User: The target is the phage tail assembly chaperone protein (E, also called 41 or 14) from Aquificae, and the binder is a nanobody.
Target sequence: MEYQLIEPFEYEGQKVEKCTIKKTQVKVIDRIKAKTEAKSVFGTEEGDGFLLCLINRLCDFGVKIPSLELAEKLSAEDLDNIAMKVMGIDEDFLQYLAKNSDNSQK
Starting nanobody, the first baseline: QVQLVESGGGLVQAGGSLRLSCAVSGRIRDDGAVGWFRQAPGKEREFVATIFWSEGLTLYADSVKGRFTISRDTAKNMVFLQMNSLKIEDTALYYCAVIDPLDDDDSDPPSAEVYWGQGTQVTVSS

The predicted pose of the binder on its target:
């Protein structure tokens, strides 16, 4: 699955305009490794630091980028959008639920 | 069983702020989310903001980005919506909802069970 960045950036002379999500299922070990790296690099296992480490493990930006440098270059909006796609709940699904789940409550 | 009680609605002038609260009775799954939705008279209900329960990841509808902030208190099983810079168009009945993803569902879009509150009215005047 490809995602086009809203805010492309450059890293080591290469323009990063998209990323490819390499996995369709996030496994427990992926979360554990991302939390471990986030604690080491960003001092916390939660929030944007965790999400950044998770997507950097599960996505291909066309070049290998250390998580600290990715955090400095990737926009917050792009981080959120990629993380949503990795986790499987996105805005289209939420809009679908808004319109369609009333019938399941009745 | 999951029950939700919204509070904090009311009448507020355009440009003002309001904070909604949602108390959730029952279990919220670690892989689940809690969201705010709204329905204006004569319109379909729409997504406003969602927070993933375990990770705290947030998602906002374009119409509220930069103005609304969703947050949660996992110890109290509560979710909040801070609404700033309110517009007349934000007038609606606001619903809290728990979104439980179904196990082993790889479909696109994934299936979920949704539990709705009764709603709290927000009215923005000029």
């Amino acid at each position: 699955m490809e995602y086009q960045l809203i805010e492309p950036f450059e890293y080591e002379g290469q323009k990063v305009e998209k990323c490819t999500i390499k996995k369709t299922q996030v496994k427990v070990i992926d979360r554990i490794k991302a939390k471990t790296e986030a604690k080491s690099v960003f001092g916390t296992e939660e929030g944007d630091g965790f999400l950044l480490c998770l997507i950097n493990r599960l996505c291909d930006f066309g070049v290998k980028i250390p998580s600290l440098e990715l955090a400095e270059k990737l926009s917050a909006e792009d981080l959120d959008n990629i993380a949503m796609k990795v986790m499987g709940i996105d805005e289209d699904f939420l809009q679908y639920l808004a319109k369609n789940s009333d019938n399941s409550q009745k | 069983q999951v029950q939700l009680v919204e509070s904090g609605g009311g009448l507020v002038q355009a440009g003002g702020s309001l904070r909604l609260s949602c108390a959730v009775s029952g279990r919220i799954r670690d892989d689940g989310a809690v969201g705010w939705f709204r329905q204006a008279p004569g319109k379909e209900r729409e997504f406003v903001a969602t927070i993933f329960w375990s990770e705290g990841l947030t998602l906002y509808a374009d119409s509220v980005k930069g103005r609304f902030t969703i947050s949660r208190d996992t110890a109290k099983n509560m979710v909040f919506l801070q609404m700033n810079s309110l517009k007349i168009e934000d007038t609606a009945l606001y619903y809290c909802a728990v979104i439980d993803p179904l196990d082993d569902d790889d479909s696109d879009p994934p299936s979920a069970e949704v539990y709705w509150g009764q709603g709290t009215q927000v009215t923005v005047s000029s």
Structures and binding outcomes alike come from a prediction model here; none was measured in a laboratory. The first mutant is F52Y, in CDR2. What does Phe52 touch, and how does the replacement fare?

Model: In the baseline, the binder's Phe52 lies against the target's Met84, Met87 and Ile89, a greasy patch. The mutant is level with the baseline by the score, so Phe52 stays. Tyr52 has no reliably predicted position, so its contacts can't be read. Tyrosine is still a large aromatic ring, with one added hydroxyl, which may be why little changes.

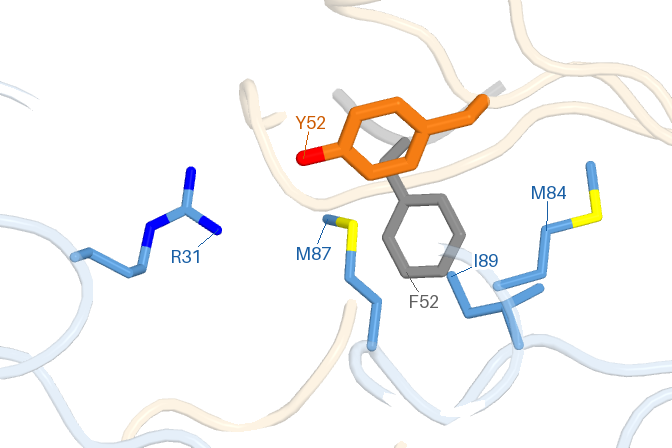
F52Y, with the old side chain in gray, the new one in orange and the target's Arg31, Met84, Met87 and Ile89 in blue. Dashes in these pictures mark polar contacts in a single prediction; the text follows the consensus of the predictions, so the two can differ.

User: Next is D108P/P109Y/S111T, all in CDR3. Do those residues do anything at the interface?

Model: Very little: Asp108 and Pro109 have no lasting contact, and Ser111 only grazes the target's Phe93. The triple replacement is predicted to be harmless but no improvement, and the baseline is kept. Tyr109 makes slight contact with the target's Tyr96, while Thr111 grazes Phe93 as Ser111 did. These side chains probably sit too far out at the edge to matter much.

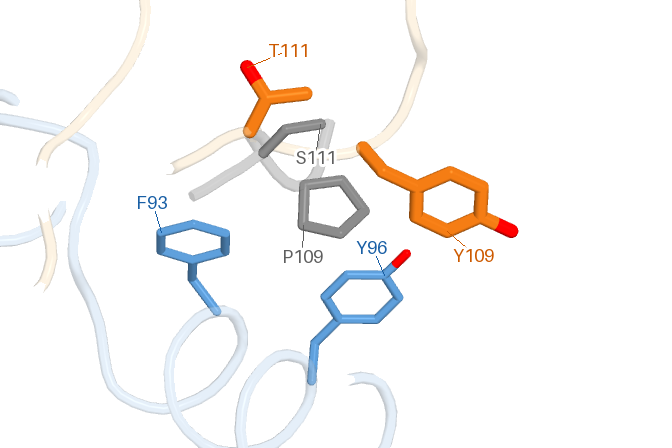
P109Y and S111T beside the target's Phe93 and Tyr96.

User: What about L57F/L59I/V114I, which reshapes three hydrophobic residues, two in CDR2 and one in CDR3?

Model: The binder's Leu57 rests on the target's Leu51, Ala83 and Met84; Leu59 on Met84, Asp90, Glu91 and Leu94; Val114 on Leu97 and Ser101. The calculation neither favors nor disfavors this mutant, and the baseline stands. Phe57 keeps Leu51 and Met84, Ile59 keeps Met84 and Leu94, and Ile114 keeps Leu97. Hydrophobic character is preserved throughout, which may explain the tie, though opposing effects could also be cancelling out.

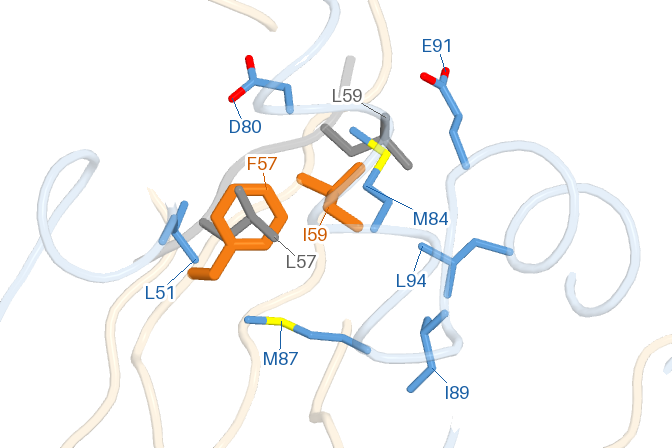
L57F and L59I near the target's Leu51, Asp80, Met84, Met87, Ile89, Glu91 and Leu94.

User: L59H/I99V/S111N goes back to Leu59 and adds two CDR3 replacements. Does a polar ring work at position 59?

Model: Leu59 has the contacts just described, Ile99 lies on the target's Leu97, and Ser111 again only grazes Phe93. The mutant comes out as an equal predicted binder, so nothing is carried forward. His59 stays against Met84 and gains a hydrogen bond to the target's Glu91; Val99 keeps Leu97, and Asn111 still grazes Phe93. The new polar contact may offset the lost greasy surface, but with three replacements together that can't be separated.

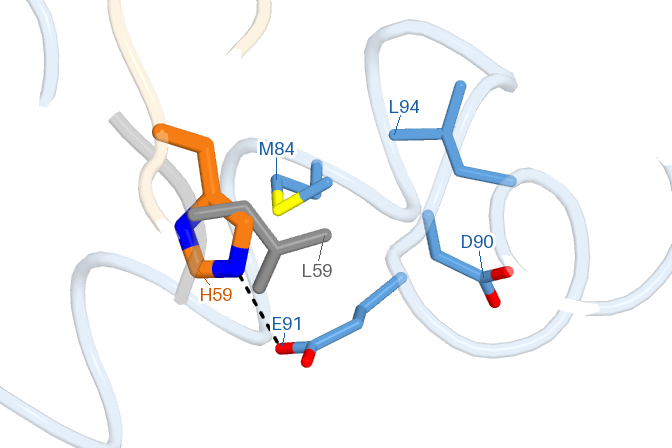
L59H near the target's Met84, Asp90, Glu91 and Leu94.

User: F52K puts a positive charge where Phe52 meets Met84, Met87 and Ile89. What happens?

Model: This mutant is superior to the baseline by the score, and Lys52 is carried forward. It touches the same three target residues as Phe52 did, so the contact list doesn't explain the gain. One possibility is that lysine's long, flexible chain covers the methionines while its charged end stays near water.

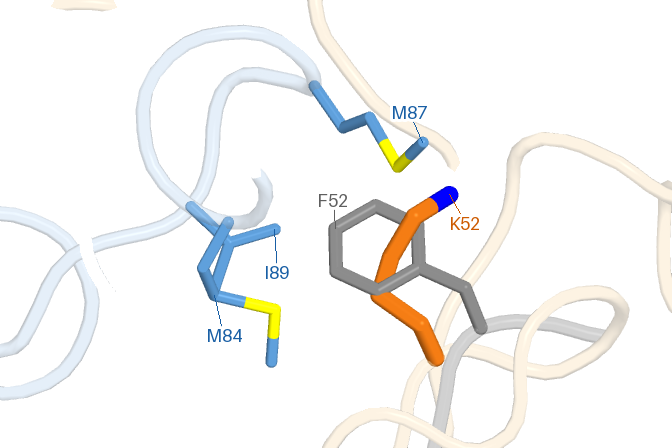
F52K over the target's Met84, Met87 and Ile89.

User: With Lys52 in the baseline, Y115T trims an aromatic residue late in CDR3. Is Tyr115 in use?

Model: It lies against the target's Ser104 and Gln105, near the chain's end. Even so, its replacement is predicted to be harmless, with no gain either, and Tyr115 remains in the baseline. Thr115 makes no lasting contact, while the binder's Leu57 picks up the target's Leu51. The contact with the target's tail seems to be worth little in the model.

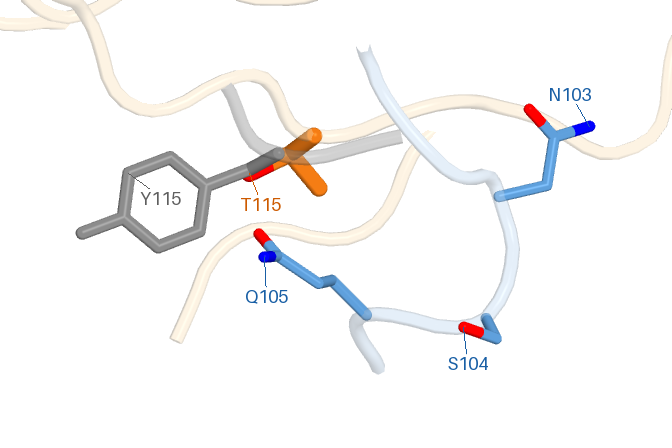
Y115T near the target's Asn103, Ser104 and Gln105.

User: P101L/E113D/Y115Q changes three CDR3 positions. What do they touch beforehand?

Model: Pro101 touches nothing steadily, Glu113 grazes the target's Ser104, and Tyr115 lies on Ser104 and Gln105. The mutant is a better predicted binder, and all three replacements join the baseline. Leu101 now reaches the target's Ile89 and Phe93, whereas Asp113 and Gln115 have no steady contact. The new hydrophobic contact is the likeliest source of the gain, but Leu101 was never tried alone.

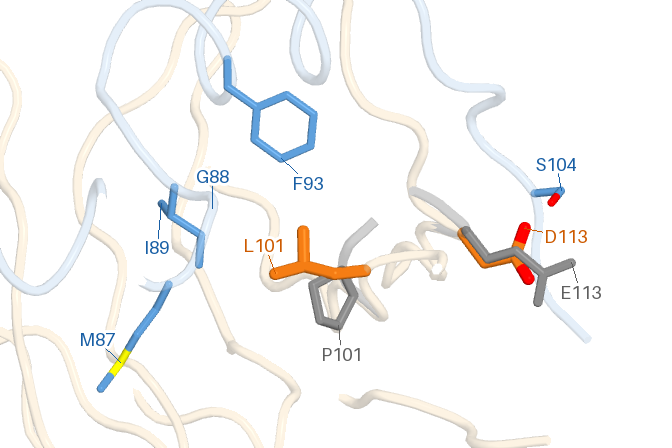
P101L and E113D near the target's Met87, Gly88, Ile89, Phe93 and Ser104.

User: From that baseline, K52S/D106T/Q115H shortens Lys52 and alters two more CDR3 residues. How does it do?

Model: Lys52 lies on the target's Met87 and Ile89, with its charge uncomfortably close to the target's Arg31; Asp106 and Gln115 have no steady contact. The mutant is inferior by the score, and the baseline is unchanged. Ser52 only brushes Met84, and the other two new residues still touch nothing steadily. Serine is probably too short to cover the patch, even though it removes the like charge, but the other replacements may contribute.

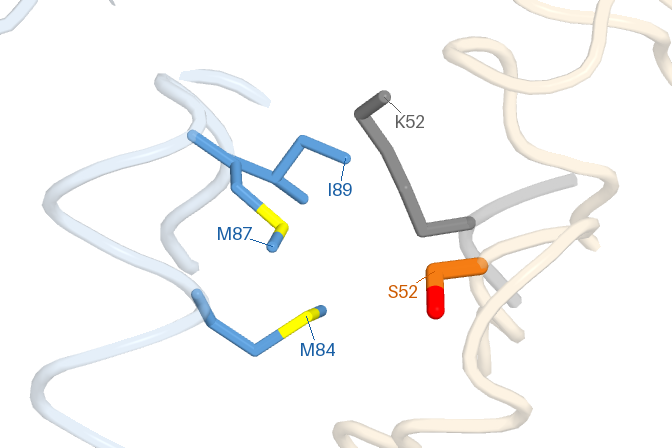
K52S near the target's Met84, Met87 and Ile89.

User: L101F enlarges the CDR3 residue that sits on Ile89 and Phe93. Does an aromatic ring suit that spot?

Model: The calculation disfavors it, so Leu101 stays. Phe101 touches the same two target residues, but the binder's Phe37 loses the target's Leu94 and Lys52 loses Met87. The bulkier ring may be disturbing its surroundings.

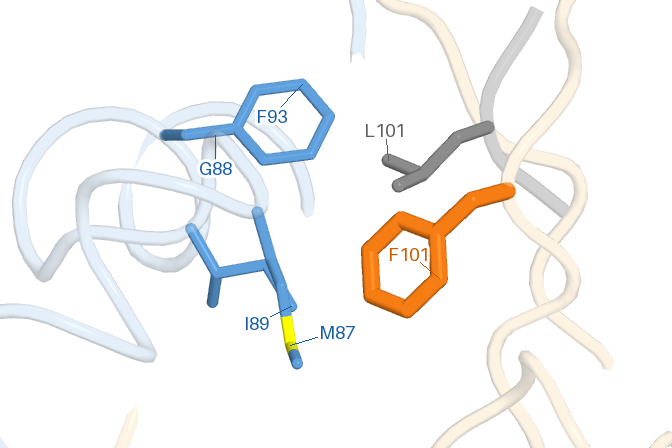
L101F near the target's Met87, Gly88, Ile89 and Phe93.

User: D103E keeps the charge in CDR3 but lengthens the side chain. What is Asp103 doing?

Model: It forms a hydrogen bond with the target's Gln25. The mutant nevertheless ranks level with the baseline by the score, and Asp103 is kept. Glu103 has no lasting contact, so that hydrogen bond appears to add little in the model.

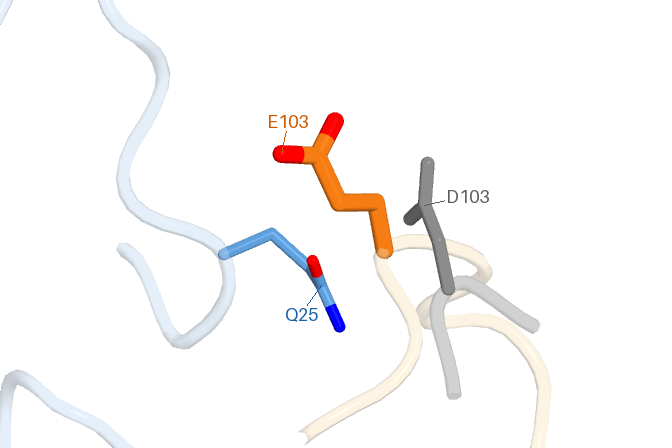
D103E near the target's Gln25.

User: L57V makes a CDR2 residue smaller. What does Leu57 touch in the current baseline?

Model: The target's Leu51, Asp80, Ala83, Met84 and Met87. The mutant is far superior by the score, and Val57 enters the baseline. Val57 keeps only Leu51, Asp80 and Met84, so the number of contacts doesn't account for the gain. A smaller hydrophobic side chain may simply be less crowded here.

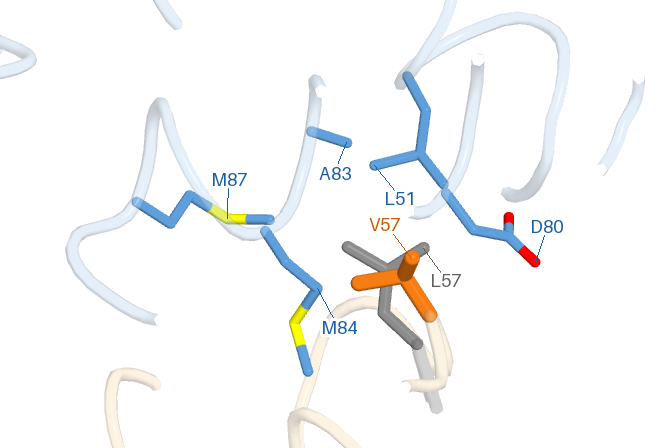
L57V near the target's Leu51, Asp80, Ala83, Met84 and Met87.

User: V57L/I99T/L101I restores Leu57 and changes two CDR3 residues. Where does that leave the design?

Model: Val57 has the contacts just listed, Ile99 rests on the target's Leu97, and Leu101 on Ile89 and Phe93. This is a far poorer predicted binder, and the baseline holds. Leu57 regains Ala83, Thr99 only skims Leu97, and Ile101 keeps both its contacts; elsewhere, the binder's Lys65 loses its salt bridge with the target's Glu77. Since L57V alone brought a large gain, undoing it probably accounts for much of the drop. The shares of the other two are unknown.

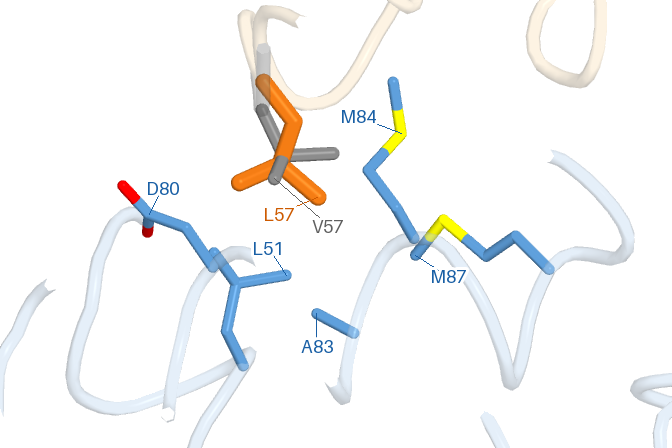
V57L near the target's Leu51, Asp80, Ala83, Met84 and Met87.

User: E55L swaps a charged CDR2 residue for a greasy one. What is Glu55's role?

Model: It forms a salt bridge with the target's Arg31 and also touches Leu51 and Met87. Its replacement is predicted to be very harmful, so Glu55 stays. Leu55 keeps only Met87. The likely reason is charge: leucine cannot pair with Arg31.

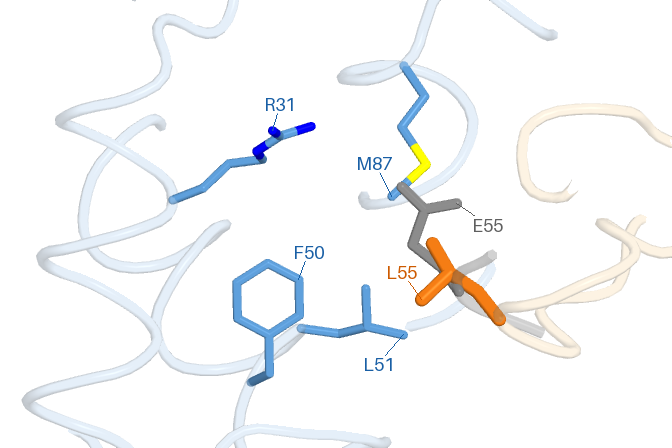
E55L near the target's Arg31, Phe50, Leu51 and Met87.

User: L59F tests an aromatic ring at position 59. Is there room?

Model: Leu59 now rests on the target's Met84 and Asp90. The calculation strongly disfavors the mutant, and Leu59 is retained. Phe59 holds on to Met84 only, while the binder's Phe37, Lys52 and Glu55 each lose a contact. The larger ring probably fits poorly among these neighbors.

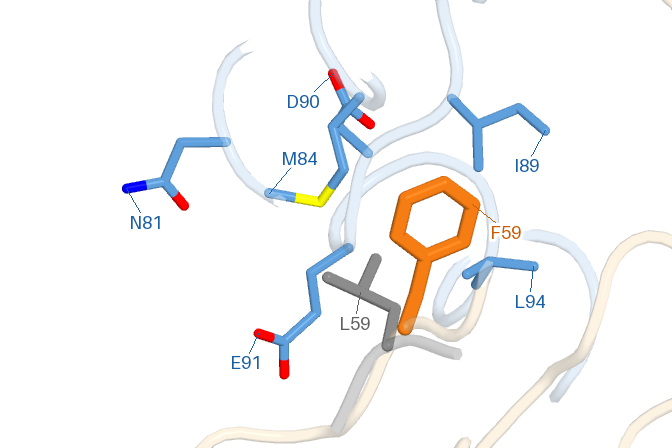
L59F near the target's Asn81, Met84, Ile89, Asp90, Glu91 and Leu94.

User: T58W places a very large side chain between Val57 and Leu59. What does Thr58 touch?

Model: Only the fringes of the target's Asp80 and Met84. The mutant is far inferior by the score, and Thr58 stays. Trp58 turns up against the target's Gly47, while Glu55 loses Leu51 and Val57 loses Asp80. Its bulk may be pushing good neighbors out of place.

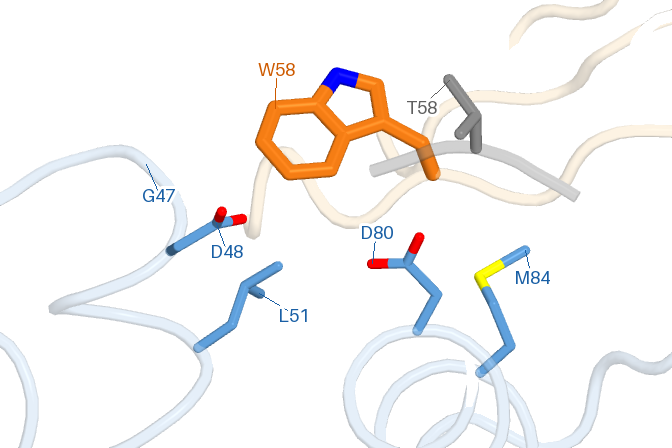
T58W near the target's Gly47, Asp48, Leu51, Asp80 and Met84.

User: And T58Y, a smaller aromatic replacement at the same position?

Model: From the same light touch on Asp80 and Met84, this too is a much poorer predicted binder, and the baseline is unchanged. Tyr58 grazes the same two residues, and Leu59 even gains Glu91, so the contacts don't show why. Size is again a plausible culprit.

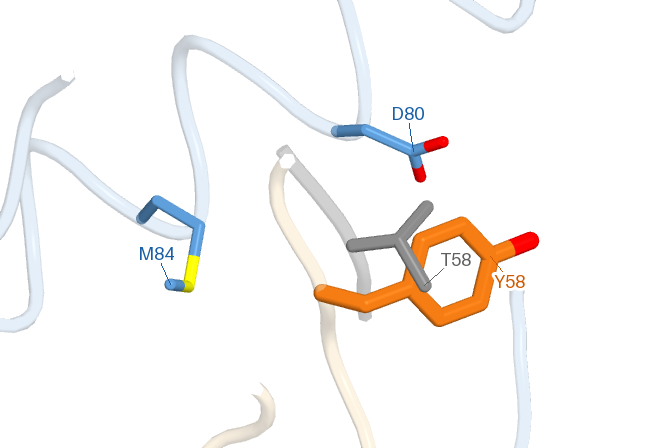
T58Y near the target's Asp80 and Met84.

User: Which design is best overall?

Model: The baseline carrying F52K/L57V/P101L/E113D/Y115Q, which is far superior to the starting nanobody by the score.
Final nanobody: QVQLVESGGGLVQAGGSLRLSCAVSGRIRDDGAVGWFRQAPGKEREFVATIKWSEGVTLYADSVKGRFTISRDTAKNMVFLQMNSLKIEDTALYYCAVIDLLDDDDSDPPSADVQWGQGTQVTVSS

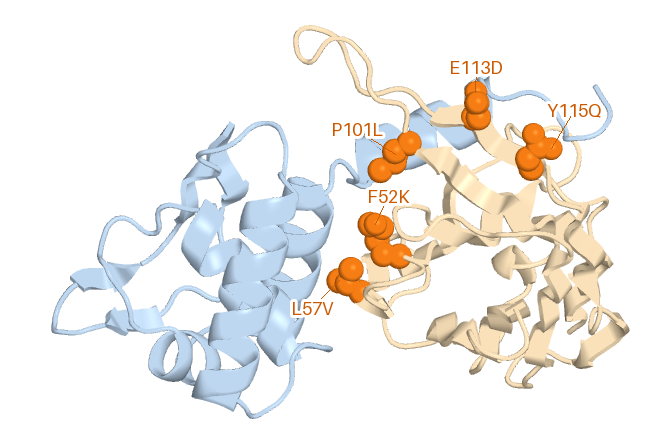
The whole final complex, with the target in pale blue, the binder in pale orange and the side chains that differ from the start as orange spheres.

User: So what does this target want from a binder?

Model: The predictions favor a hydrophobic core with charges placed around it. In CDR2, position 57 wants a small greasy side chain: valine clearly outranks leucine. Position 59 suits leucine; phenylalanine is strongly disfavored, while isoleucine and histidine were tried only in combinations that tied. Position 58 should stay small, as both aromatic rings fare badly. Position 52 favors lysine over phenylalanine, despite the nearby Arg31, and serine looks too short, though it was tested alongside other replacements.

Glu55 should keep its negative charge opposite the target's Arg31. In the final model, Glu44 and Lys65 similarly pair with the target's Lys99 and Glu77, but neither was varied.

In CDR3, leucine at position 101 reaches Ile89 and Phe93, and phenylalanine is worse there. Ile99 supplies greasy contact with Leu97; valine appeared in a tie and threonine in a heavy loss, both in combinations. Position 115 can apparently do without its aromatic ring, since threonine alone changes nothing.

The framework's Phe37 and Phe47 cover the target's Leu94, and Arg45's side chain hydrogen-bonds to the backbone of Ala98 and Ser101. These were never varied, so their importance is inferred from contacts alone. So is the possible cost of Asp62, whose negative charge sits near the target's Glu91.

What to avoid, then, is extra bulk at positions 58, 59 and 101, and the loss of the charge at 55. Contact counts are a poor guide by themselves: Val57 touches less than Leu57 and still ranks far higher.